# Designing a nanobody against a cold shock domain from a Thermomicrobiales bacterium

A phenylalanine on a β-strand, just past a lysine-glycine turn, is the landmark of this site on a cold shock domain-containing protein from a Thermomicrobiales bacterium. Such domains typically use exposed aromatic rings to hold single-stranded nucleic acids.

Target sequence: MQRAVAAAPRVDSSTLPVGTGIVDRFDEVKGFGFIRQSAGGSDVFFHQSSVRGVRPRVGDEVEFRLGQGEKGPRGEEVRVLLNNEDYY

Starting nanobody: QVQLVESGGGLVQAGGSLRLSCAASGYPLSSYINGWYRQAPGKERELVAGIEPGDGRTYYADSVKGRFTISRDNAKNTVYLQMNSLKPEDTAVYYCAAIAATKDLSAYWGQGTQVTVSS

Computed backbone of the complex, before any changes:
Amino acid sequence: MQRAVAAAPRVDSSTLPVGTGIVDRFDEVKGFGFIRQSAGGSDVFFHQSSVRGVRPRVGDEVEFRLGQGEKGPRGEEVRVLLNNEDYY
Amino acid sequence: QVQLVESGGGLVQAGGSLRLSCAASGYPLSSYINGWYRQAPGKERELVAGIEPGDGRTYYADSVKGRFTISRDNAKNTVYLQMNSLKPEDTAVYYCAAIAATKDLSAYWGQGTQVTVSS
């Protein structure tokens, strides 16, 4: 019953609210993961193509723009915050 | 049970184009994140392009952005990868994937199709 295809352009993420959380899952091969939000609520799905800066690892604290996907909350402009990153 | 069959790989000269197809049976591809991944010898499998369920948002690896295009034909239950301006570094086995957008991250993979780009 769902609409089949809406190959819509990307949503302007600059209008989305900012959230923070901890990376709870990240699959390096598939390139996506989940963030446990600091404020509570549903886990946030993200894909590595929405990542800005360094690649996140499980346990990293991140900042993101909170959007909505068909399957639930979705992270945009995901950035690792300097908490447990090895600095070189 | 989801079955994925890739086709369209082969040998092509640098600068050329190639179109990969991934036909699915069992479940509608539009219910999954659909992705193309590639693996060159001695390297880890890496994302090339993906298309999300529903609104069909797409994403690309930086190395292919502007050259490759992912698309989906729901009526044929098929996902495509149009590869233009091919370079020798695009040589790899290309895999189609259907990935559940749930915490278990389960995925179905095709058997792969070889793409070889010669100069």

All structures here are computed, and each change in binding reflects how a structure prediction model scores the interface, with nothing measured. Numbering runs sequentially along each chain, without an antibody scheme. Mutations are always in the nanobody, and each step is compared with the baseline, the best design so far.

## The CDR loops and the target's sheet

Step 1 makes E52W+Y59L in CDR2 and T102I+L105F in CDR3. The starting design has no dependable pose, so the original residues have no known partners. Predicted binding is reduced, and the extra hydrophobic surface yields no clear docking arrangement.

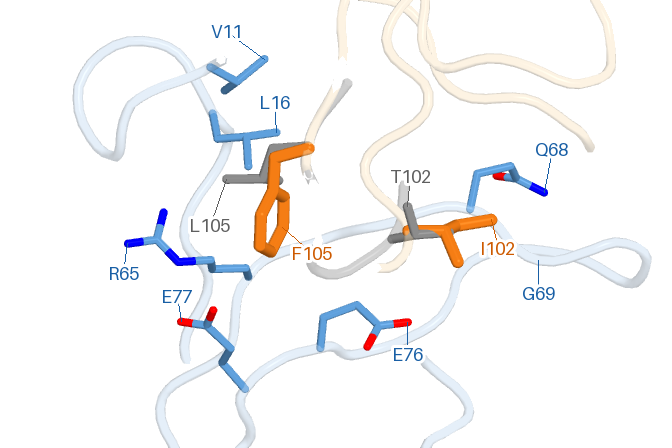
L105F and T102I near target Q68, G69 and E76, with the old binder laid onto the new pose (old side chains gray, new ones orange, target residues blue). These views use one predicted model apiece and draw its polar contacts as dashes; the description keeps to bonds found in a majority of the models.

Step 2 applies P53G+R57L+I99Q+K103L to the same loops. The variant is inferior by the score. It loses two positive charges and a rigid proline, but its placement is too uncertain to explain the result.

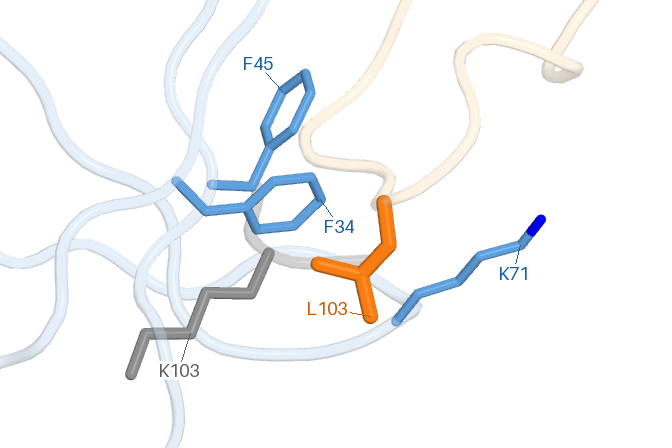
K103L near target F34, F45 and K71, with the old binder laid onto the new pose.

Step 3, I33L+P53I, puts different aliphatic side chains in CDR1 and CDR2. A weaker binder is expected, again without a trustworthy pose.

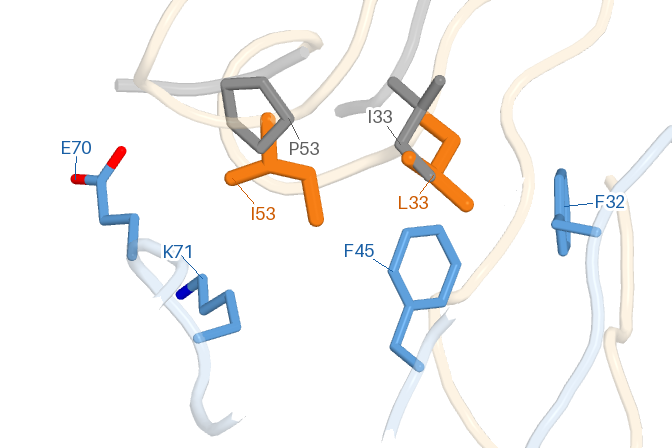
I33L and P53I with target F32, F45, E70 and K71.

Step 4 is Y59M alone, replacing a CDR2 tyrosine whose contacts are still undefined. Predicted binding is essentially unchanged. A pose does emerge, with M59 against target F32 (the landmark ring) and H47, but the mutation is not kept.

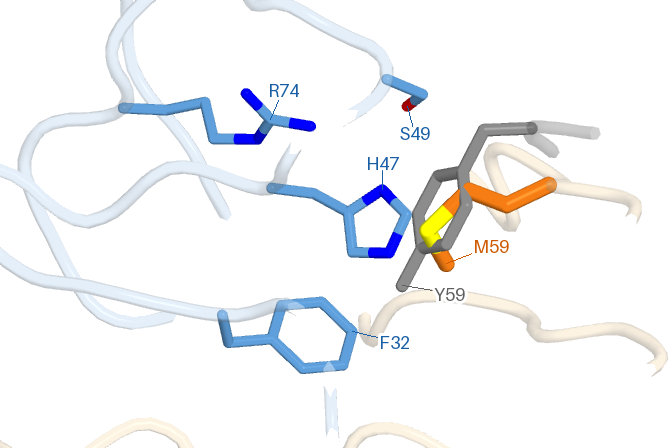
Y59M with target F32, H47 and S49.

Step 5, I33Y+D55Y+Y59T+T102M, alters all three loops of the starting design. It is inferior by the score, and no reliable interface appears to show why.

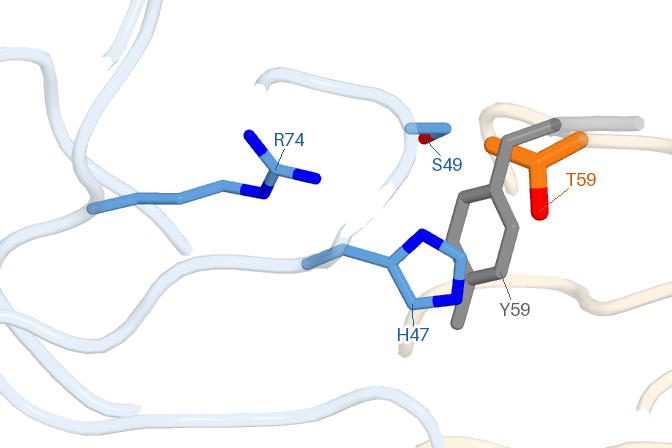
Y59T near target H47, S49 and R74.

Step 6 combines D55E+R57F+T58V in CDR2 with L105M in CDR3, none of them at a position with established contacts. Predicted binding improves, and this becomes the baseline.

M105 lies against target R25, D27, K30, F32 and F34, and its backbone hydrogen bonds to K30. F57 rests on target R10 and R74, while E55 only grazes A8 and V58 has no lasting partner. Flexible methionine plausibly molds to the rings, and R57F replaces a positive charge beside two arginines with a face they can lie on. Still, no single mutation can take the credit.

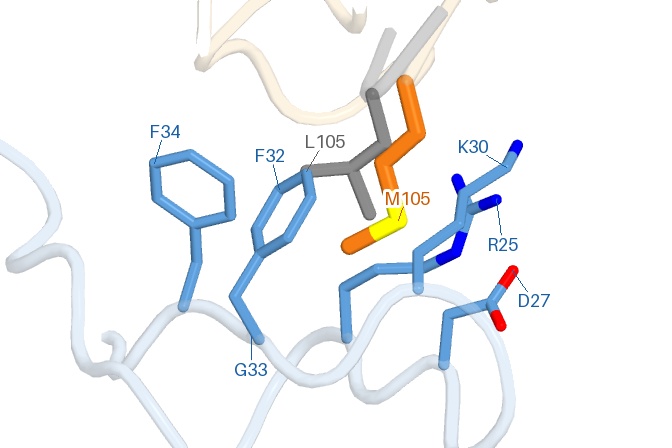
L105M among target R25, D27, K30, F32 and F34.

## Around target F45, H47 and R74

Step 7 is P53E+F57N+Y59T+M105T. In the baseline, P53 touches target E70 and K71, Y59 hydrogen bonds to H47 and leans on S49, and F57 and M105 sit as just described. Predicted binding falls sharply, and the pose becomes unreliable. Polar replacements probably strip away too much packing at once.

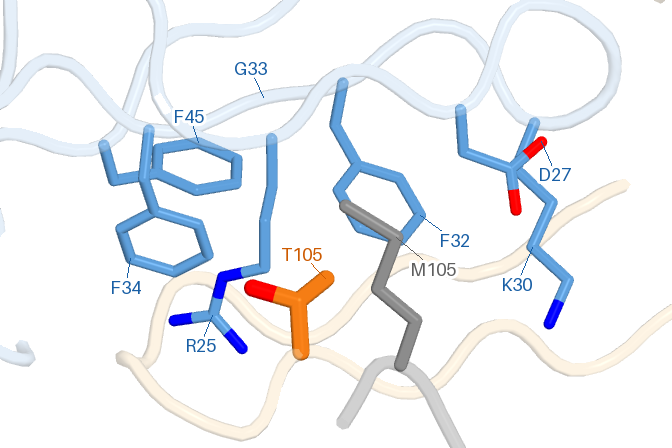
M105T with target R25, D27, K30, F32 and F34.

Step 8 makes I33Y+P53E+G54L+Y59N. I33 contacts target F32 and F45, G54 brushes E70, and P53 and Y59 meet E70/K71 and H47/S49 respectively. The variant is far inferior by the score and has no credible pose. Like step 7, it puts a glutamate near target E70 and removes the ring at 59, and either could contribute.

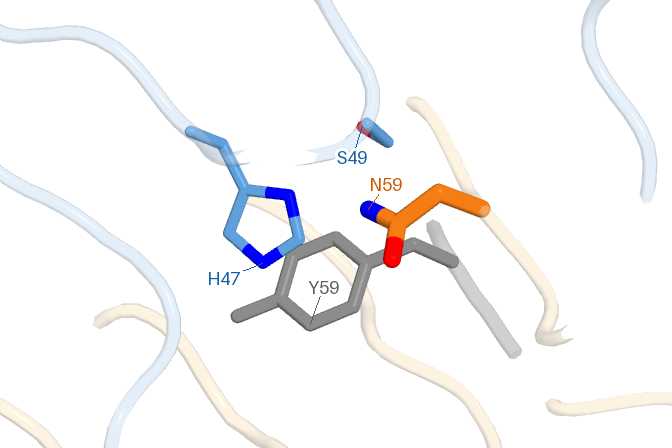
Y59N beside target H47 and S49.

Step 9, E52F, replaces a glutamate that lies against target F45 and forms a salt bridge with R74. Predicted binding is reduced. The nanobody docks differently, with F52 on target F34, which suggests that the charge pair helps set its orientation.

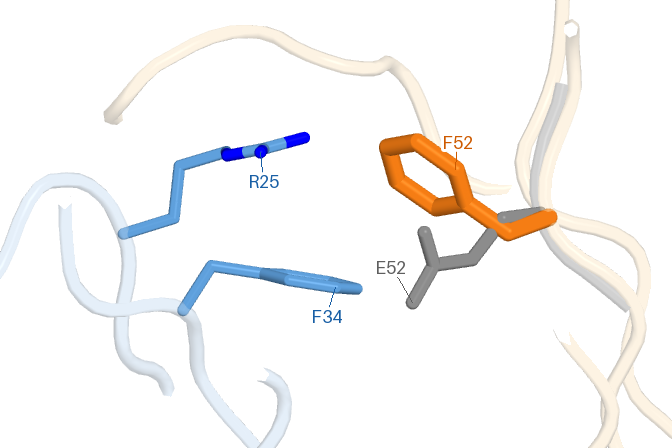
E52F with target R25 and F34, the old binder laid onto the new pose.

Step 10, G54I+F57L, changes the glycine skimming target E70 and the ring on R10 and R74. The result is expected to be a weaker binder. I54 packs against E70, but P53 loses that contact and L57 hardly reaches the arginines. New contacts from binder S31 to target K71 and from M105 to F26 apparently do not compensate.

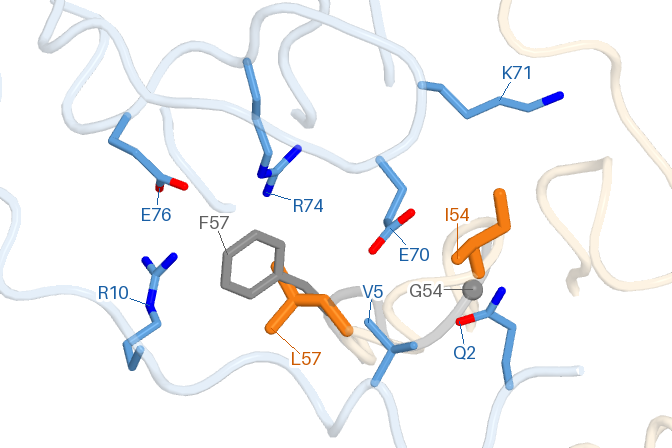
F57L and G54I with target R10, E70, K71 and R74.

Step 11, E52I, puts a branched aliphatic residue in place of the glutamate on target F45 and R74. By the score, it is inferior. The pose changes again, leaving I52 on target F34. Two different hydrophobic shapes now give the same result, pointing to the missing carboxylate.

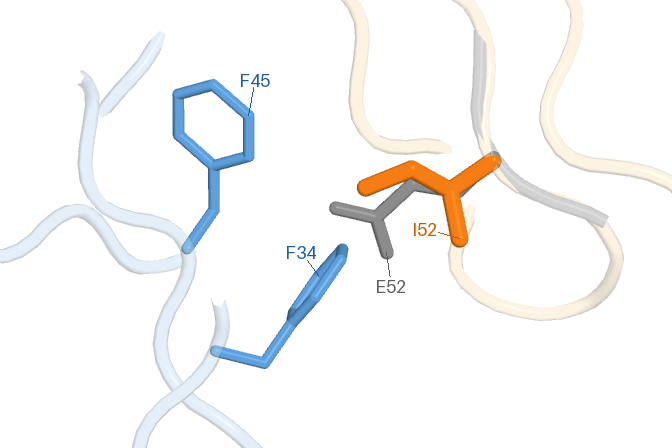
E52I with target F34 and F45, the old binder laid onto the new pose.

Step 12, F57W, enlarges the ring that covers target R10 and R74. Predicted binding drops. W57 keeps R74 and hydrogen bonds to E76, but leaves R10. Elsewhere, P53 loses target E70 and binder K103 approaches the like-charged target R36. The bulkier ring may disturb the fit more than its hydrogen bond repays.

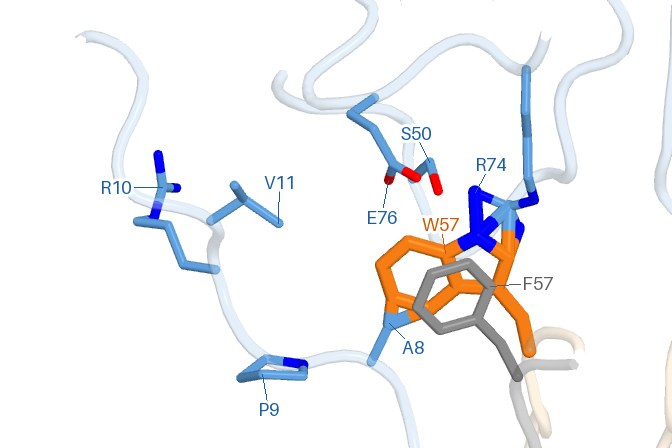
F57W with target R10, R74 and E76.

Step 13 is P53Y+E55W, replacing the proline on target E70 and K71 and the glutamate grazing A8. A weaker binder is expected. The pose shifts, with Y53 on target F45, W55 on R10, and binder S31 hydrogen bonding to K71 through the backbone. The likely cost is the packing lost between binder Y37, E52 and F57 and target K30, F45 and R74, respectively.

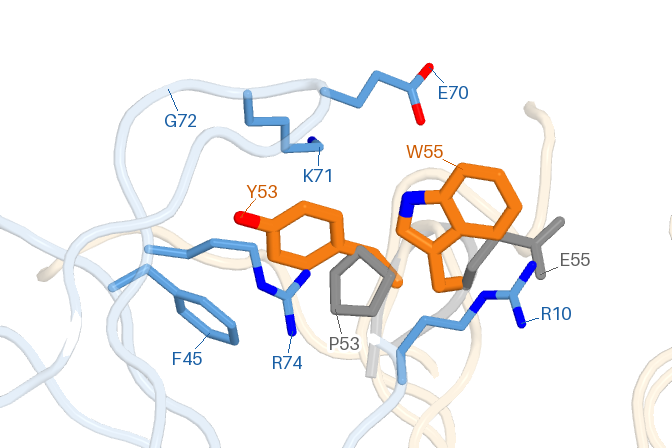
E55W and P53Y with target R10, F45, E70 and K71, the old binder laid onto the new pose.

Step 14, F57D, swaps the ring on target R10 and R74 for an acid. Predicted binding is reduced. D57 forms a salt bridge with R10 but no longer covers R74. Together with the other variants at 57, this suggests that a flat surface of moderate size matters more here than opposite charge.

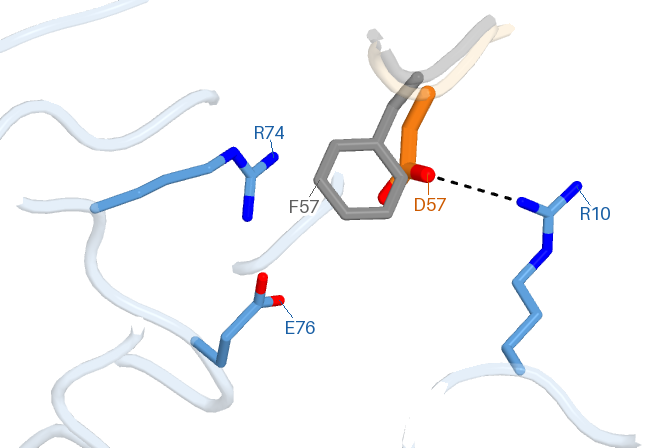
F57D with target R10, R74 and E76.

## The aromatic patch and its rim

Step 15, A101F+M105Q, changes an alanine in faint contact with target F34 and K71, plus the methionine spanning R25 to F34. The variant is inferior by the score and cannot be placed reliably. Glutamine may be too polar for the rings, or phenylalanine too rigid at 101, and the pair cannot separate these explanations.

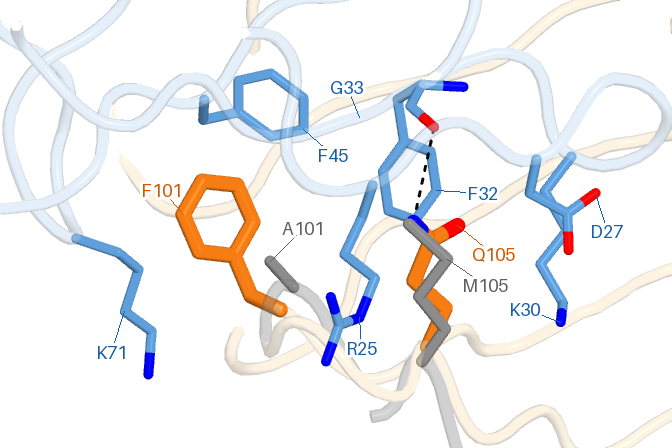
M105Q and A101F with target K30, F32, F45 and K71.

Step 16 makes Y59L+D104N. Y59 meets target H47 and S49, whereas D104 has no consistent partner. Predicted binding is greatly reduced, and the pose is no longer dependable. Losing the tyrosine's ring and hydroxyl is the likelier cause, although D104N could affect the shape of CDR3.

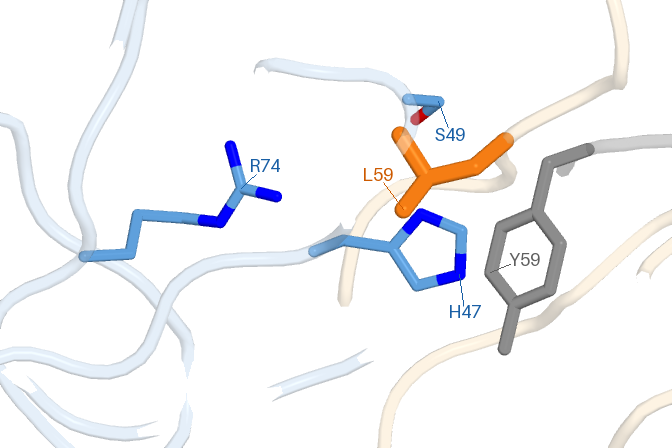
Y59L near target H47, S49 and R74.

Step 17 is I33Y alone, replacing the isoleucine on target F32 and F45. It is far superior by the score and becomes the baseline.

Y33 packs against F32 and H47 and hydrogen bonds to H47, so both its ring and its hydroxyl appear useful. Y59 gains a hydrogen bond to target Q48 and K103 reaches target D24, while P53 loses E70. The same mutation was present in steps 5 and 8, where accompanying changes, including loss of Y59 in both, presumably masked its benefit.

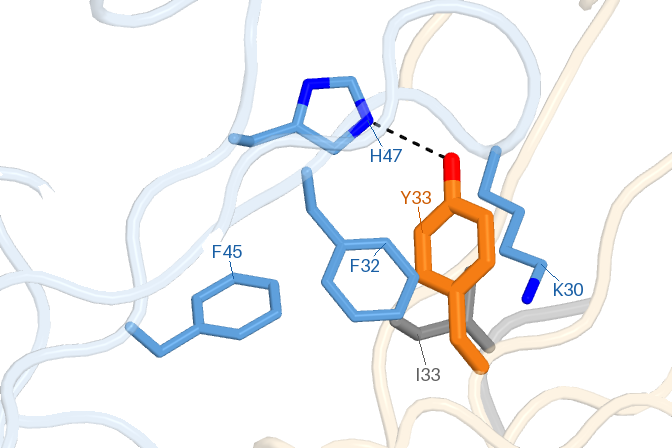
I33Y with target F32, F45 and H47.

Step 18 is G56L+A101M. G56 makes no steady contact, and A101 now only brushes target F32, F34 and F45. A stronger binder is expected, and both mutations are kept. M101 settles against F45 and K71, P53 regains E70, and L56 still has no regular partner. Methionine filling space left by alanine is the natural inference, though an indirect effect of L56 remains possible.

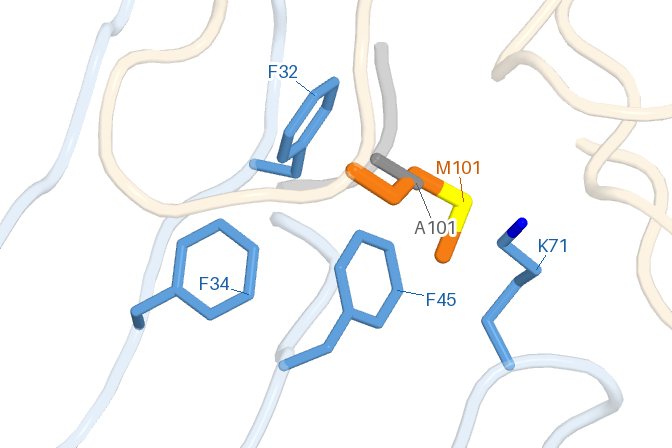
A101M with target F32, F34, F45 and K71.

## What this target wants

The best design comes from step 18 and carries I33Y+D55E+G56L+R57F+T58V+A101M+L105M. It has a confidently modelled interface and is far superior to the start by the score.

Final nanobody: QVQLVESGGGLVQAGGSLRLSCAASGYPLSSYYNGWYRQAPGKERELVAGIEPGELFVYYADSVKGRFTISRDNAKNTVYLQMNSLKPEDTAVYYCAAIAMTKDMSAYWGQGTQVTVSS

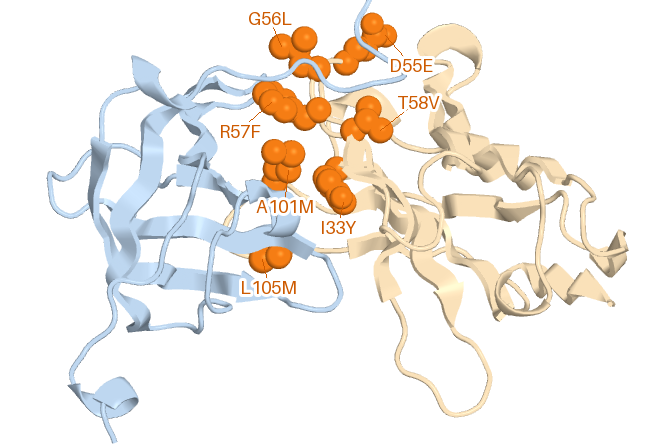
The final complex, with the target pale blue, the nanobody pale orange and side chains that differ from the start as orange spheres.

The predictions favor covering target F32, F34, F45 and H47 with rings and flexible hydrophobic chains. Tyrosine at binder 33 has the clearest support, with methionines at 101 and 105 supported as parts of combinations. Binder I99 adds packing on target K30 and F32, and framework Y37 hydrogen bonds to the K30 backbone.

Around the rim, they favor glutamate at 52 to pair with target R74, phenylalanine at 57 to lie on that arginine, and tyrosine at 59 for H47, Q48 and S49. Proline at 53 fits against target E70 and K71. Binder K103 forms salt bridges with target D24 and D43, despite sitting near R36.

The predictions argue against hydrophobic residues at 52 and against tryptophan or aspartate at 57. With less certainty, since the changes came in groups, they also disfavor replacing P53, putting leucine at 57, shortening Y59 or making 105 polar. Extra bulk or a new polar bond is not expected to help when it displaces existing packing.